The target is a YqcC-like domain-containing protein from Shewanella.

Target sequence: MRTVNAREKLLALETELAKQGLLSTVAPTEQALASTTPFACDVMPFEQWLQFIFLPKMHYLIDNQMPLPTAISIAPMAEHVWAANIEYKRVIQLLTELDALLSHAP

Starting antibody Fv, with heavy chain (HC) and light chain (LC) each numbered sequentially: VH: QVQLQQSGPRLVRPSQTLSLTCAISGDSVSNTDFDWNWIRQSPSRGLEWLGYTYYSGSWNNDYAVSVKSRITVNPDTSRNQFTLQLNSVTPEDTALYYCARKRIYLPNFYWGQGTLVTVSS VL: QSALTQPASVSGSPGQSITISCTGTSSDIDLIERVSWYQQHPDKAPKVLLYYYRNRLSGVSSRFSGSKSGNTASLTISGLQAEDQADYHCSSRLPSNRFVFGGGTKLTVL

In silico complex, binder last:
Amino acid sequence: MRTVNAREKLLALETELAKQGLLSTVAPTEQALASTTPFACDVMPFEQWLQFIFLPKMHYLIDNQMPLPTAISIAPMAEHVWAANIEYKRVIQLLTELDALLSHAP
Amino acid sequence: QVQLQQSGPRLVRPSQTLSLTCAISGDSVSNTDFDWNWIRQSPSRGLEWLGYTYYSGSWNNDYAVSVKSRITVNPDTSRNQFTLQLNSVTPEDTALYYCARKRIYLPNFYWGQGTLVTVSS
Amino acid sequence: QSALTQPASVSGSPGQSITISCTGTSSDIDLIERVSWYQQHPDKAPKVLLYYYRNRLSGVSSRFSGSKSGNTASLTISGLQAEDQADYHCSSRLPSNRFVFGGGTKLTVL
């Protein structure tokens, strides 16, 4: 149940990111992918962290039936980064719902 | 600059064990971000993923169904390498064998140069 | 037997655009989402071009692009050059994190 709902939210998030023109066709360098900074904010924009780090990791965990993170707070970062971007309200809403879904203990 | 350097015999007799080694420089075989793979290529079968090992609190392995009963992939942290053992080989195991590195969450391999292994009596 | 099917060969002339297909043979729609594309010149190891069907690696020419439609991923090479003559492979991640490859496509530049 929880993993099916998480997959659905991730797919909706990917669809909305595409609709808003936030998806990139060029991957970050290996150095950027190795960042240990929260949200890789030292080396890439927030939407690229979603596309190239967060989403692949979440799909991998679901595909391999591994525990999903339960202490997650992505929406506050999205609200900060996109405070002036009212067009991204649906992206932020989907991240808020994802945070809530994942923060409930299994 | 991560590099993969393969070694091992180029000729193996039928029924014996094929053993190949992939030495890693510029990274550690125990790096939790990566998995370590063997892939082979033959004219009749094309590219075939064989199996992998990776470290995540413990060592984990998985293998292609077609070779699962005969294959082992082992890490060696002291030499910073990983090995392929394929038991009971036949001429159909003749192939160009590659080791490959992949970030665990991504589907793209970075390949060694390959080792041609012939299985013949 | 592969879950991914490619044409055996494709040809084109310099300057043209060509497309190589990679079609899933299962009902797993996510298989095409996870497609990676590799270029392999004779006697060389495969080199990754794209992953997640469209994400081009840094350093790969923008002449290479990826797309999908239905159960098919496509690699497009625009402005075809003699150096593009090679074998092209698609691969994907199955459920349970195992991998499969298509049969490969030989591209001939005429």
């Amino acid at each position: 149940m929880r993993t099916v709902n998480a997959r659905e939210k991730l797919l909706a998030l990917e669809t909305e990111l595409a609709k808003q023109g936030l998806l990139s066709t060029v991957a970050p360098t290996e150095q950027a992918l190795a960042s240990t900074t929260p949200f890789a904010c030292d080396v890439m924009p927030f939407e690229q962290w979603l596309q190239f780090i967060f989403l692949p990791k979440m799909h991998y965990l679901i595909d391999n039936q591994m525990p999903l993170p339960t202490a997650i707070s992505i929406a506050p970062m999205a609200e900060h980064v996109w405070a002036a971007n009212i067009e991204y309200k649906r992206v932020i809403q989907l991240l808020t719902e994802l945070d809530a879904l994942l923060s409930h203990a299994p | 600059q991560v590099q993969l350097q393969q070694s091992g015999p180029r000729l193996v007799r039928p029924s014996q064990t094929l053993s190949l080694t992939c030495a890693i420089s510029g990274d550690s075989v125990s790096n939790t971000d990566f998995d370590w793979n063997w892939i082979r290529q033959s004219p009749s079968r094309g590219l075939e993923w064989l199996g992998y090992t990776y470290y995540s609190g413990s060592w984990n392995n998985d293998y292609a169904v077609s070779v699962k009963s005969r294959i082992t992939v082992n890490p060696d942290t002291s030499r910073n390498q990983f090995t392929l053992q394929l038991n009971s080989v036949t001429p159909e195991d003749t192939a160009l064998y590659y080791c490959a590195r992949k970030r665990i969450y991504l589907p793209n391999f970075y390949w060694g140069q390959g080792t041609l292994v012939t299985v013949s009596s | 037997q592969s879950a991914l099917t490619q044409p055996a060969s494709v040809s084109g002339s310099p300057g043209q655009s060509i497309t190589i297909s990679c079609t899933g043979t299962s009902s797993d729609i996510d298989l095409i989402e996870r497609v990676s594309w590799y270029q392999q010149h004779p006697d060389k190891a495969p080199k990754v071009l794209l992953y997640y069907y469209r994400n081009r690696l840094s350093g790969v020419s923008s002449r290479f692009s990826g797309s999908k439609s239905g159960n098919t991923a496509s690699l497009t090479i625009s402005g075809l050059q003699a150096e593009d003559q090679a074998d092209y492979h698609c691969s994907s991640r199955l459920p349970s994190n195992r991998f499969v490859f298509g049969g490969g496509t030989k591209l001939t530049v005429l």

All structures and outcomes here come from prediction, and none rests on a measured affinity.

## Candidate 1: HC Tyr54

HC Tyr54 to Trp is predicted to be strongly unfavorable for binding, with the starting design as the reference. This CDR-H2 tyrosine only grazes target Tyr60, yet with tryptophan the antibody cannot be placed reliably on the target. The larger ring may be hard to accommodate, but so faint a contact does not explain the loss.

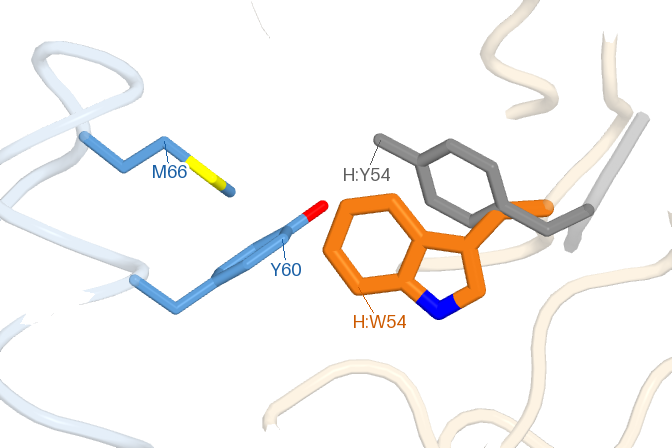
HC Tyr54 to Trp, with the old side chain gray, the new one orange, and target Tyr60 and Met66 blue. The close-ups each come from a single predicted structure, whose polar contacts are dashed; the text counts only contacts that most of the models share.

## Candidate 2: LC Arg54 and Arg98

Swap in LC Arg54 to Lys and LC Arg98 to Tyr, and the antibody ends up a far weaker predicted binder. In the reference, LC Arg54 in CDR-L2 rests against target Leu23, while LC Arg98 in CDR-L3 has no lasting contact. Lysine keeps the charge and tyrosine removes one, but the modelled complex is too uncertain to show which replacement matters.

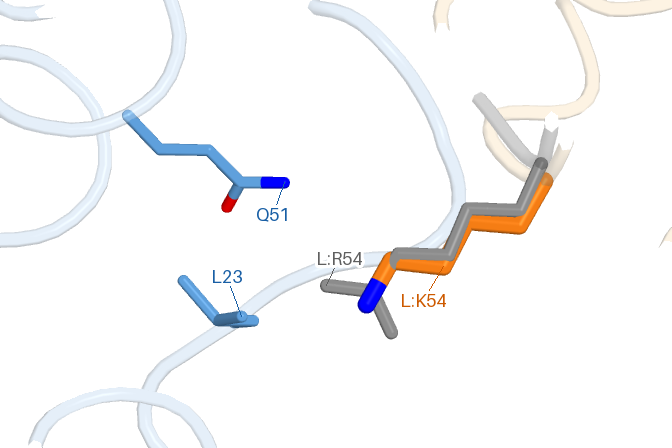
LC Arg54 to Lys, overlaid on the reference pose, with target Leu23 and Gln51.

## Candidate 3: HC Arg103

HC Arg103 to Phe is a large loss for predicted binding. This CDR-H3 arginine forms a salt bridge with Glu30 and lies against Leu33, both in a target helix. Phenylalanine offers a hydrophobic surface but cannot pair with a carboxylate, which may be why no dependable binding mode emerges.

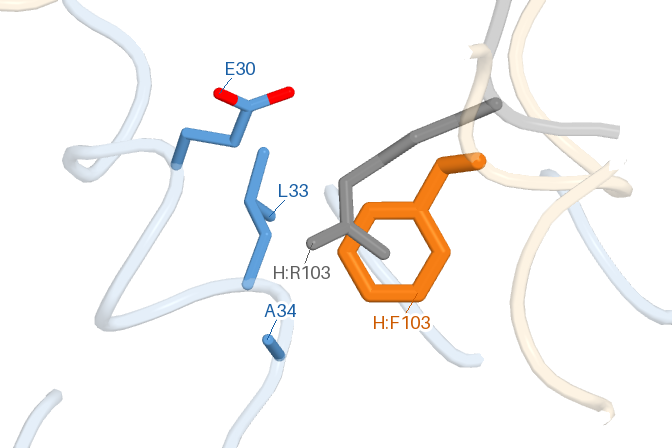
HC Arg103 to Phe, with target Glu30, Leu33 and Ala34.

## Candidate 4: LC Asn55

When LC Asn55 to Ile is introduced into the reference, predicted binding improves greatly. Asparagine at this CDR-L2 position touches target Phe52. Isoleucine keeps that contact and adds Thr25 and Ala27 in a neighboring target loop. A branched, nonpolar side chain probably suits their methyl groups and the aromatic ring better than a polar amide does.

The gain comes even though LC Arg54 leaves target Leu23 and LC Asn97 leaves target Tyr60. This candidate becomes the reference.

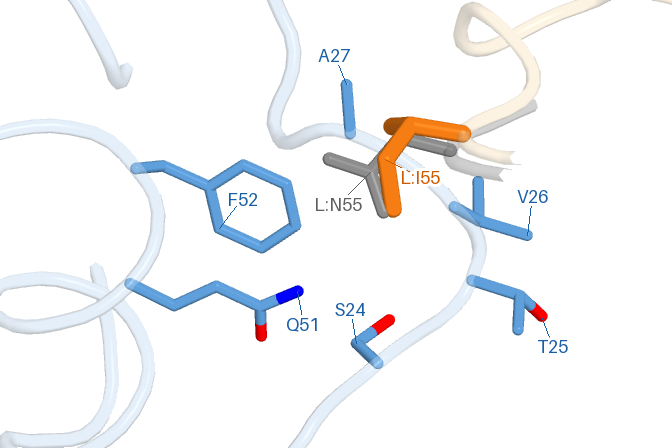
LC Asn55 to Ile, with target Thr25, Ala27, Gln51 and Phe52.

## Candidate 5: HC Arg103 and LC Asn97

HC Arg103 to Glu with LC Asn97 to Tyr is computed to be strongly unfavorable. In the reference, HC Arg103 pairs with target Glu30, and LC Asn97 in CDR-L3 hydrogen-bonds to target Asn64. The candidate has no trustworthy pose. Repulsion between the glutamates is a plausible cause, although the tyrosine may also contribute.

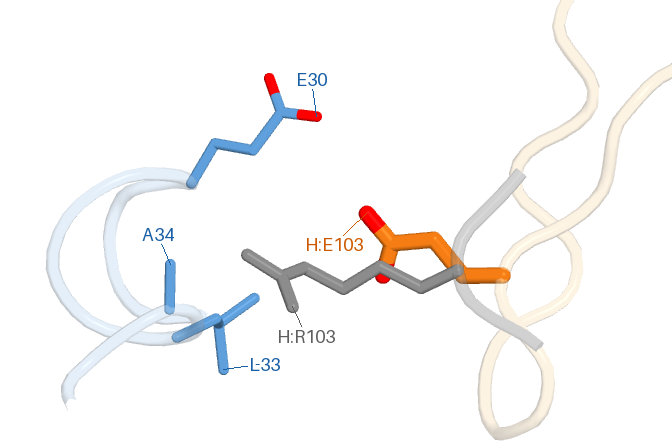
HC Arg103 to Glu, with target Glu30, Leu33 and Ala34.

## Candidate 6: HC Arg103

Change HC Arg103 to Leu and the antibody ends up a weaker predicted binder. Leucine still lies against target Leu33 but gives up the salt bridge to target Glu30. Elsewhere, LC Arg93 loses its bridge to target Asp63. Hydrophobic contact alone seems unable to stand in for the arginine, which stays.

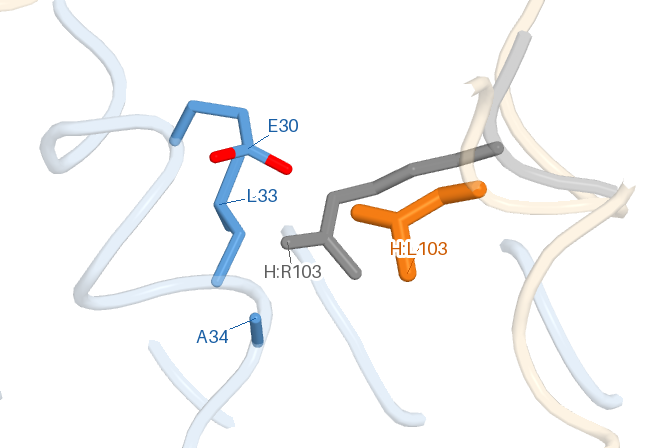
HC Arg103 to Leu, with target Glu30, Leu33 and Ala34.

## Candidate 7: LC Asn97

LC Asn97 to Phe is a large loss for modelled binding. The ring still touches target Asn64 but lacks the amide that hydrogen-bonds to it. A new salt bridge between HC Arg101 and target Glu30 does not compensate. The missing hydrogen bond, the added bulk or both may be responsible.

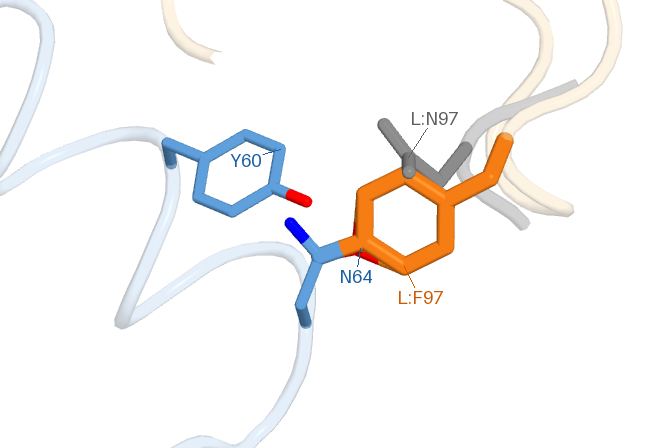
LC Asn97 to Phe, with target Tyr60 and Asn64.

## Candidate 8: HC Tyr105

When HC Tyr105 to Val is introduced, predicted binding holds about steady. Like tyrosine, valine at this CDR-H3 position sits against Pro56, Lys57 and Tyr60 along a target helix, so an aromatic ring appears optional. LC Asn97 loses its packing against target Asn64 at no evident cost. The reference keeps tyrosine.

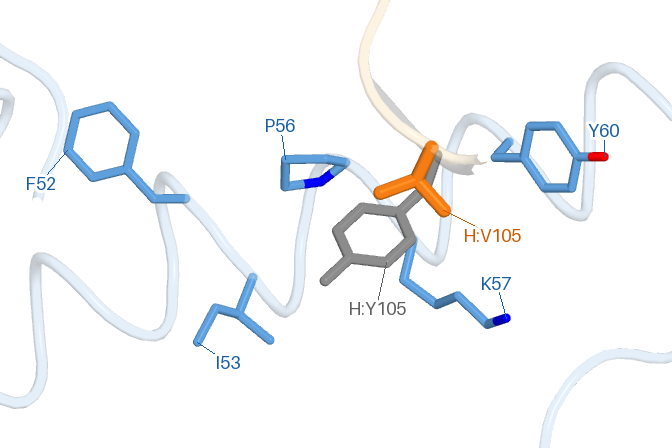
HC Tyr105 to Val, with target Pro56, Lys57 and Tyr60.

## Candidate 9: HC Asp33

HC Asp33 to Asn has essentially no predicted effect. Neither residue at this CDR-H1 position engages the target consistently, which probably explains why removing the charge matters so little. LC Asn97 regains contact with target Tyr60, and the replacement is not carried forward.

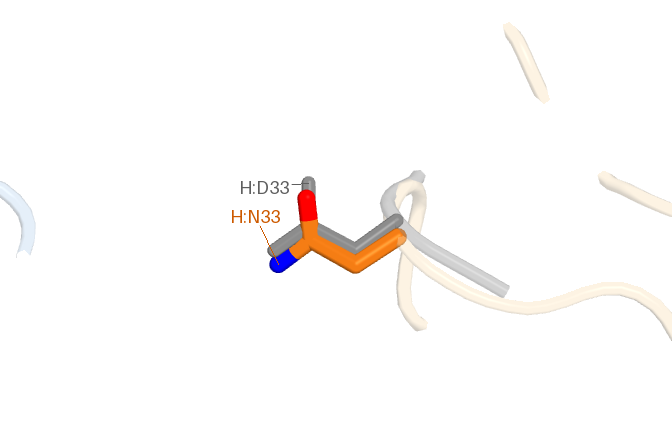
HC Asp33 to Asn, with no target residue near enough to draw.

## Candidate 10: HC Asn108

Swap in HC Asn108 to Tyr and the antibody ends up a stronger predicted binder. The CDR-H3 asparagine has no persistent contact, whereas tyrosine hydrogen-bonds to target Glu30. Its longer reach appears to give that carboxylate another partner alongside HC Arg103. LC Asn97 stops packing against target Asn64 but keeps its hydrogen bond. This candidate is the new reference.

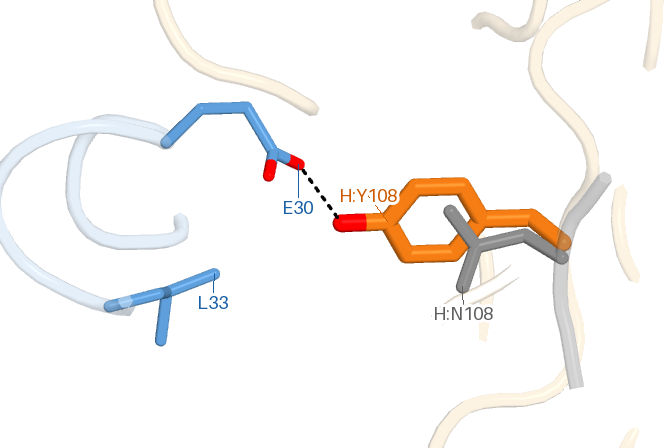
HC Asn108 to Tyr, with target Glu30 and Leu33.

## Candidate 11: HC Arg101 and LC Asn97

HC Arg101 to Ala with LC Asn97 to Trp is a loss for predicted binding. Alanine removes a glancing CDR-H3 contact with target Glu30. Tryptophan spreads over target Tyr60, Asp63 and Asn64 but forfeits the hydrogen bond to the last. As with phenylalanine, a ring may be a poor trade for the amide, though the two replacements cannot be separated here.

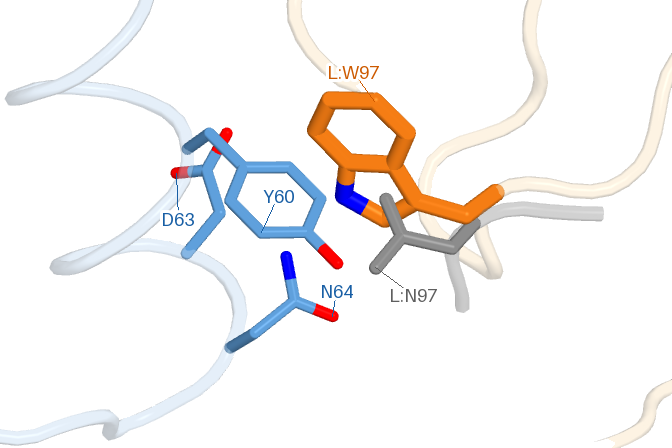
LC Asn97 to Trp, with target Tyr60, Asp63 and Asn64.

## Candidate 12: LC Arg93

When LC Arg93 to Val enters the reference, computed binding stays about level. This CDR-L3 arginine pairs with target Asp63 in the starting design, but in the current reference it leans on target Tyr60. Valine makes no regular contact, suggesting that this packing contributes little. The reference is unchanged.

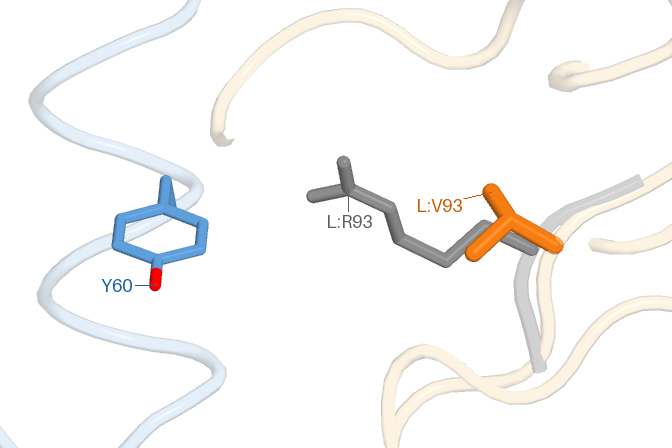
LC Arg93 to Val, with target Tyr60.

## Candidate 13: HC Arg103 and LC Arg56

HC Arg103 to Tyr with LC Arg56 to His is strongly unfavorable in the prediction. The tyrosine leaves target Glu30 and Leu33 and only brushes target Phe52 and Ile53. HC Tyr108 also loses its hydrogen bond to that glutamate.

In CDR-L2, histidine preserves the backbone-to-backbone hydrogen bonds with target Thr25 and Ala27, adds a bond to the threonine's backbone and touches target Val26. The damage therefore more likely comes from the HC replacement.

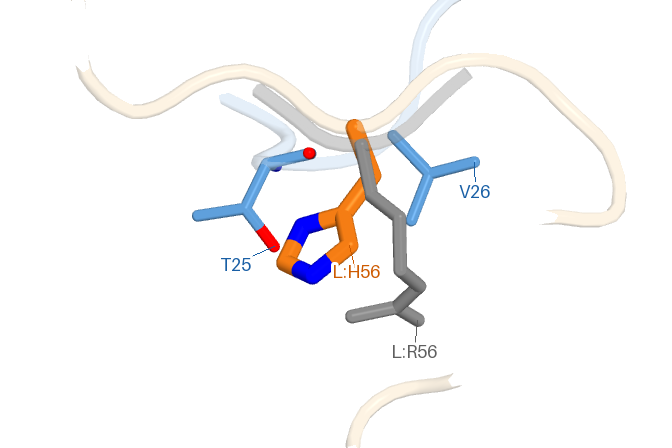
LC Arg56 to His, with target Thr25 and Val26.

## Candidate 14: LC Ile55

Change LC Ile55 to Trp and the antibody is expected to bind more weakly. Tryptophan retains target Thr25 and Phe52 and reaches target Leu23 and Gln51, but loses target Ala27. LC Asn97 again packs against target Asn64. Wider coverage seems to be worth less here than a close fit to the target loop.

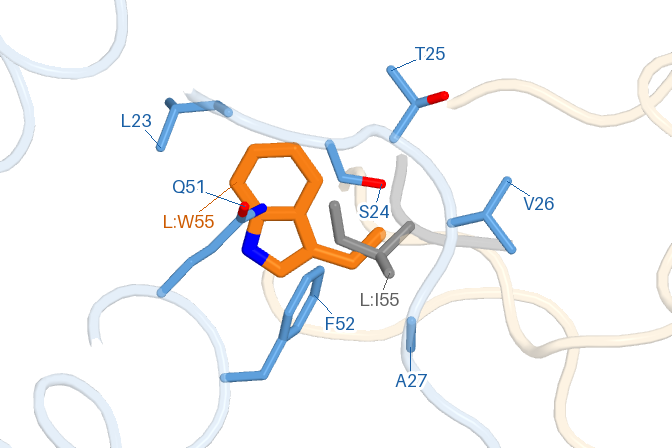
LC Ile55 to Trp, with target Leu23, Thr25, Ala27, Gln51 and Phe52.

## Candidate 15: LC Ile55

LC Ile55 to Leu is a loss for computed binding. Leucine also keeps target Thr25 and Phe52 while missing target Ala27. It matches isoleucine in size but branches farther from the backbone, so shape is the likely difference. Isoleucine stays.

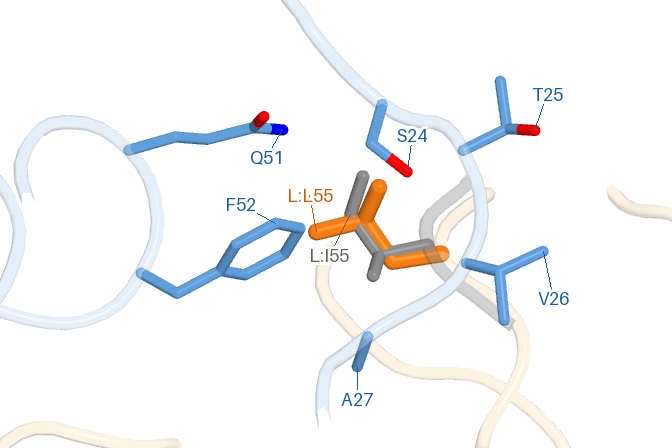
LC Ile55 to Leu, with target Thr25, Ala27 and Phe52.

## Candidate 16: HC Tyr105 and LC Asp30

When HC Tyr105 to Trp and LC Asp30 to Arg are introduced together, predicted binding improves. Tryptophan meets the same target residues as tyrosine, Pro56, Lys57 and Tyr60, perhaps covering them more fully. In CDR-L1, an aspartate with no stable contact gives way to an arginine that just reaches target Asp63, where positive charge may help. Neither replacement is tested alone, so the credit remains unassigned. Both enter the reference.

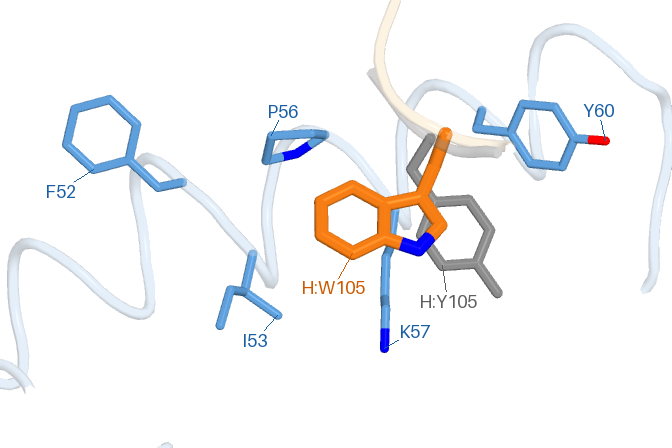
HC Tyr105 to Trp, with target Pro56, Lys57 and Tyr60.

## Candidate 17: HC Arg103 and Trp105

HC Arg103 to Glu with HC Trp105 to Tyr is predicted to be strongly unfavorable. Glutamate puts a negative charge beside target Glu30 in place of the salt bridge. Tyrosine holds target Lys57 and Tyr60 but slips off target Pro56.

Contacts gained elsewhere do not make up the difference: HC Arg101 pairs with target Glu30, LC Arg93 pairs with target Asp63, and LC Tyr52 meets target Pro56. The charge reversal is probably the main cause, since every candidate lacking HC Arg103 fares worse.

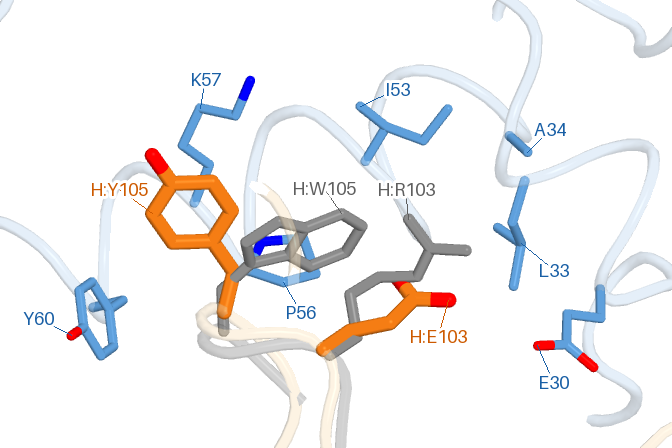
HC Trp105 to Tyr and HC Arg103 to Glu, with target Glu30, Leu33, Pro56, Lys57 and Tyr60.

## Final design

Candidate 16 is the best overall, with a confidently modelled interface and far better predicted binding than the start. It carries LC Asn55 to Ile, HC Asn108 to Tyr, HC Tyr105 to Trp and LC Asp30 to Arg.

Final sequence: VH: QVQLQQSGPRLVRPSQTLSLTCAISGDSVSNTDFDWNWIRQSPSRGLEWLGYTYYSGSWNNDYAVSVKSRITVNPDTSRNQFTLQLNSVTPEDTALYYCARKRIWLPYFYWGQGTLVTVSS VL: QSALTQPASVSGSPGQSITISCTGTSSDIRLIERVSWYQQHPDKAPKVLLYYYRIRLSGVSSRFSGSKSGNTASLTISGLQAEDQADYHCSSRLPSNRFVFGGGTKLTVL

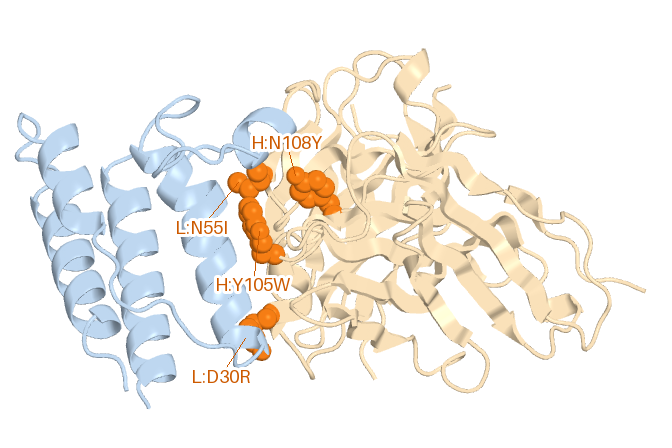
The final complex, with the target pale blue, the antibody pale orange, and side chains that differ from the start as orange spheres.

## What the predictions favor

At target Glu30, the predictions favor a positive charge backed by a hydrogen-bond donor. HC Arg103 supplies the charge while covering target Leu33, and HC Tyr108 supplies the donor.

Between target Thr25, Ala27 and Phe52, they favor the nonpolar, beta-branched LC Ile55. Next to it, LC Arg56 holds the target loop through backbone bonds that histidine can also make, while LC Tyr51 and LC Ser58 touch target Ala27 and Thr29, respectively.

The target helix bearing Pro56, Lys57 and Tyr60 takes hydrophobic packing from HC Ile104, Trp105 and Leu106. Valine serves about as well as tyrosine at HC position 105, and tryptophan is favored as tested together with LC Arg30. Farther along, LC Arg34 provides a salt bridge to target Asp63.

The predictions argue against neutral or acidic replacements for HC Arg103, leucine or tryptophan for LC Ile55, aromatic rings for LC Asn97, and tryptophan for HC Tyr54. They also disfavor LC Arg54 to Lys combined with LC Arg98 to Tyr. On this target, matching charge and local shape appears to count for more than touching additional residues.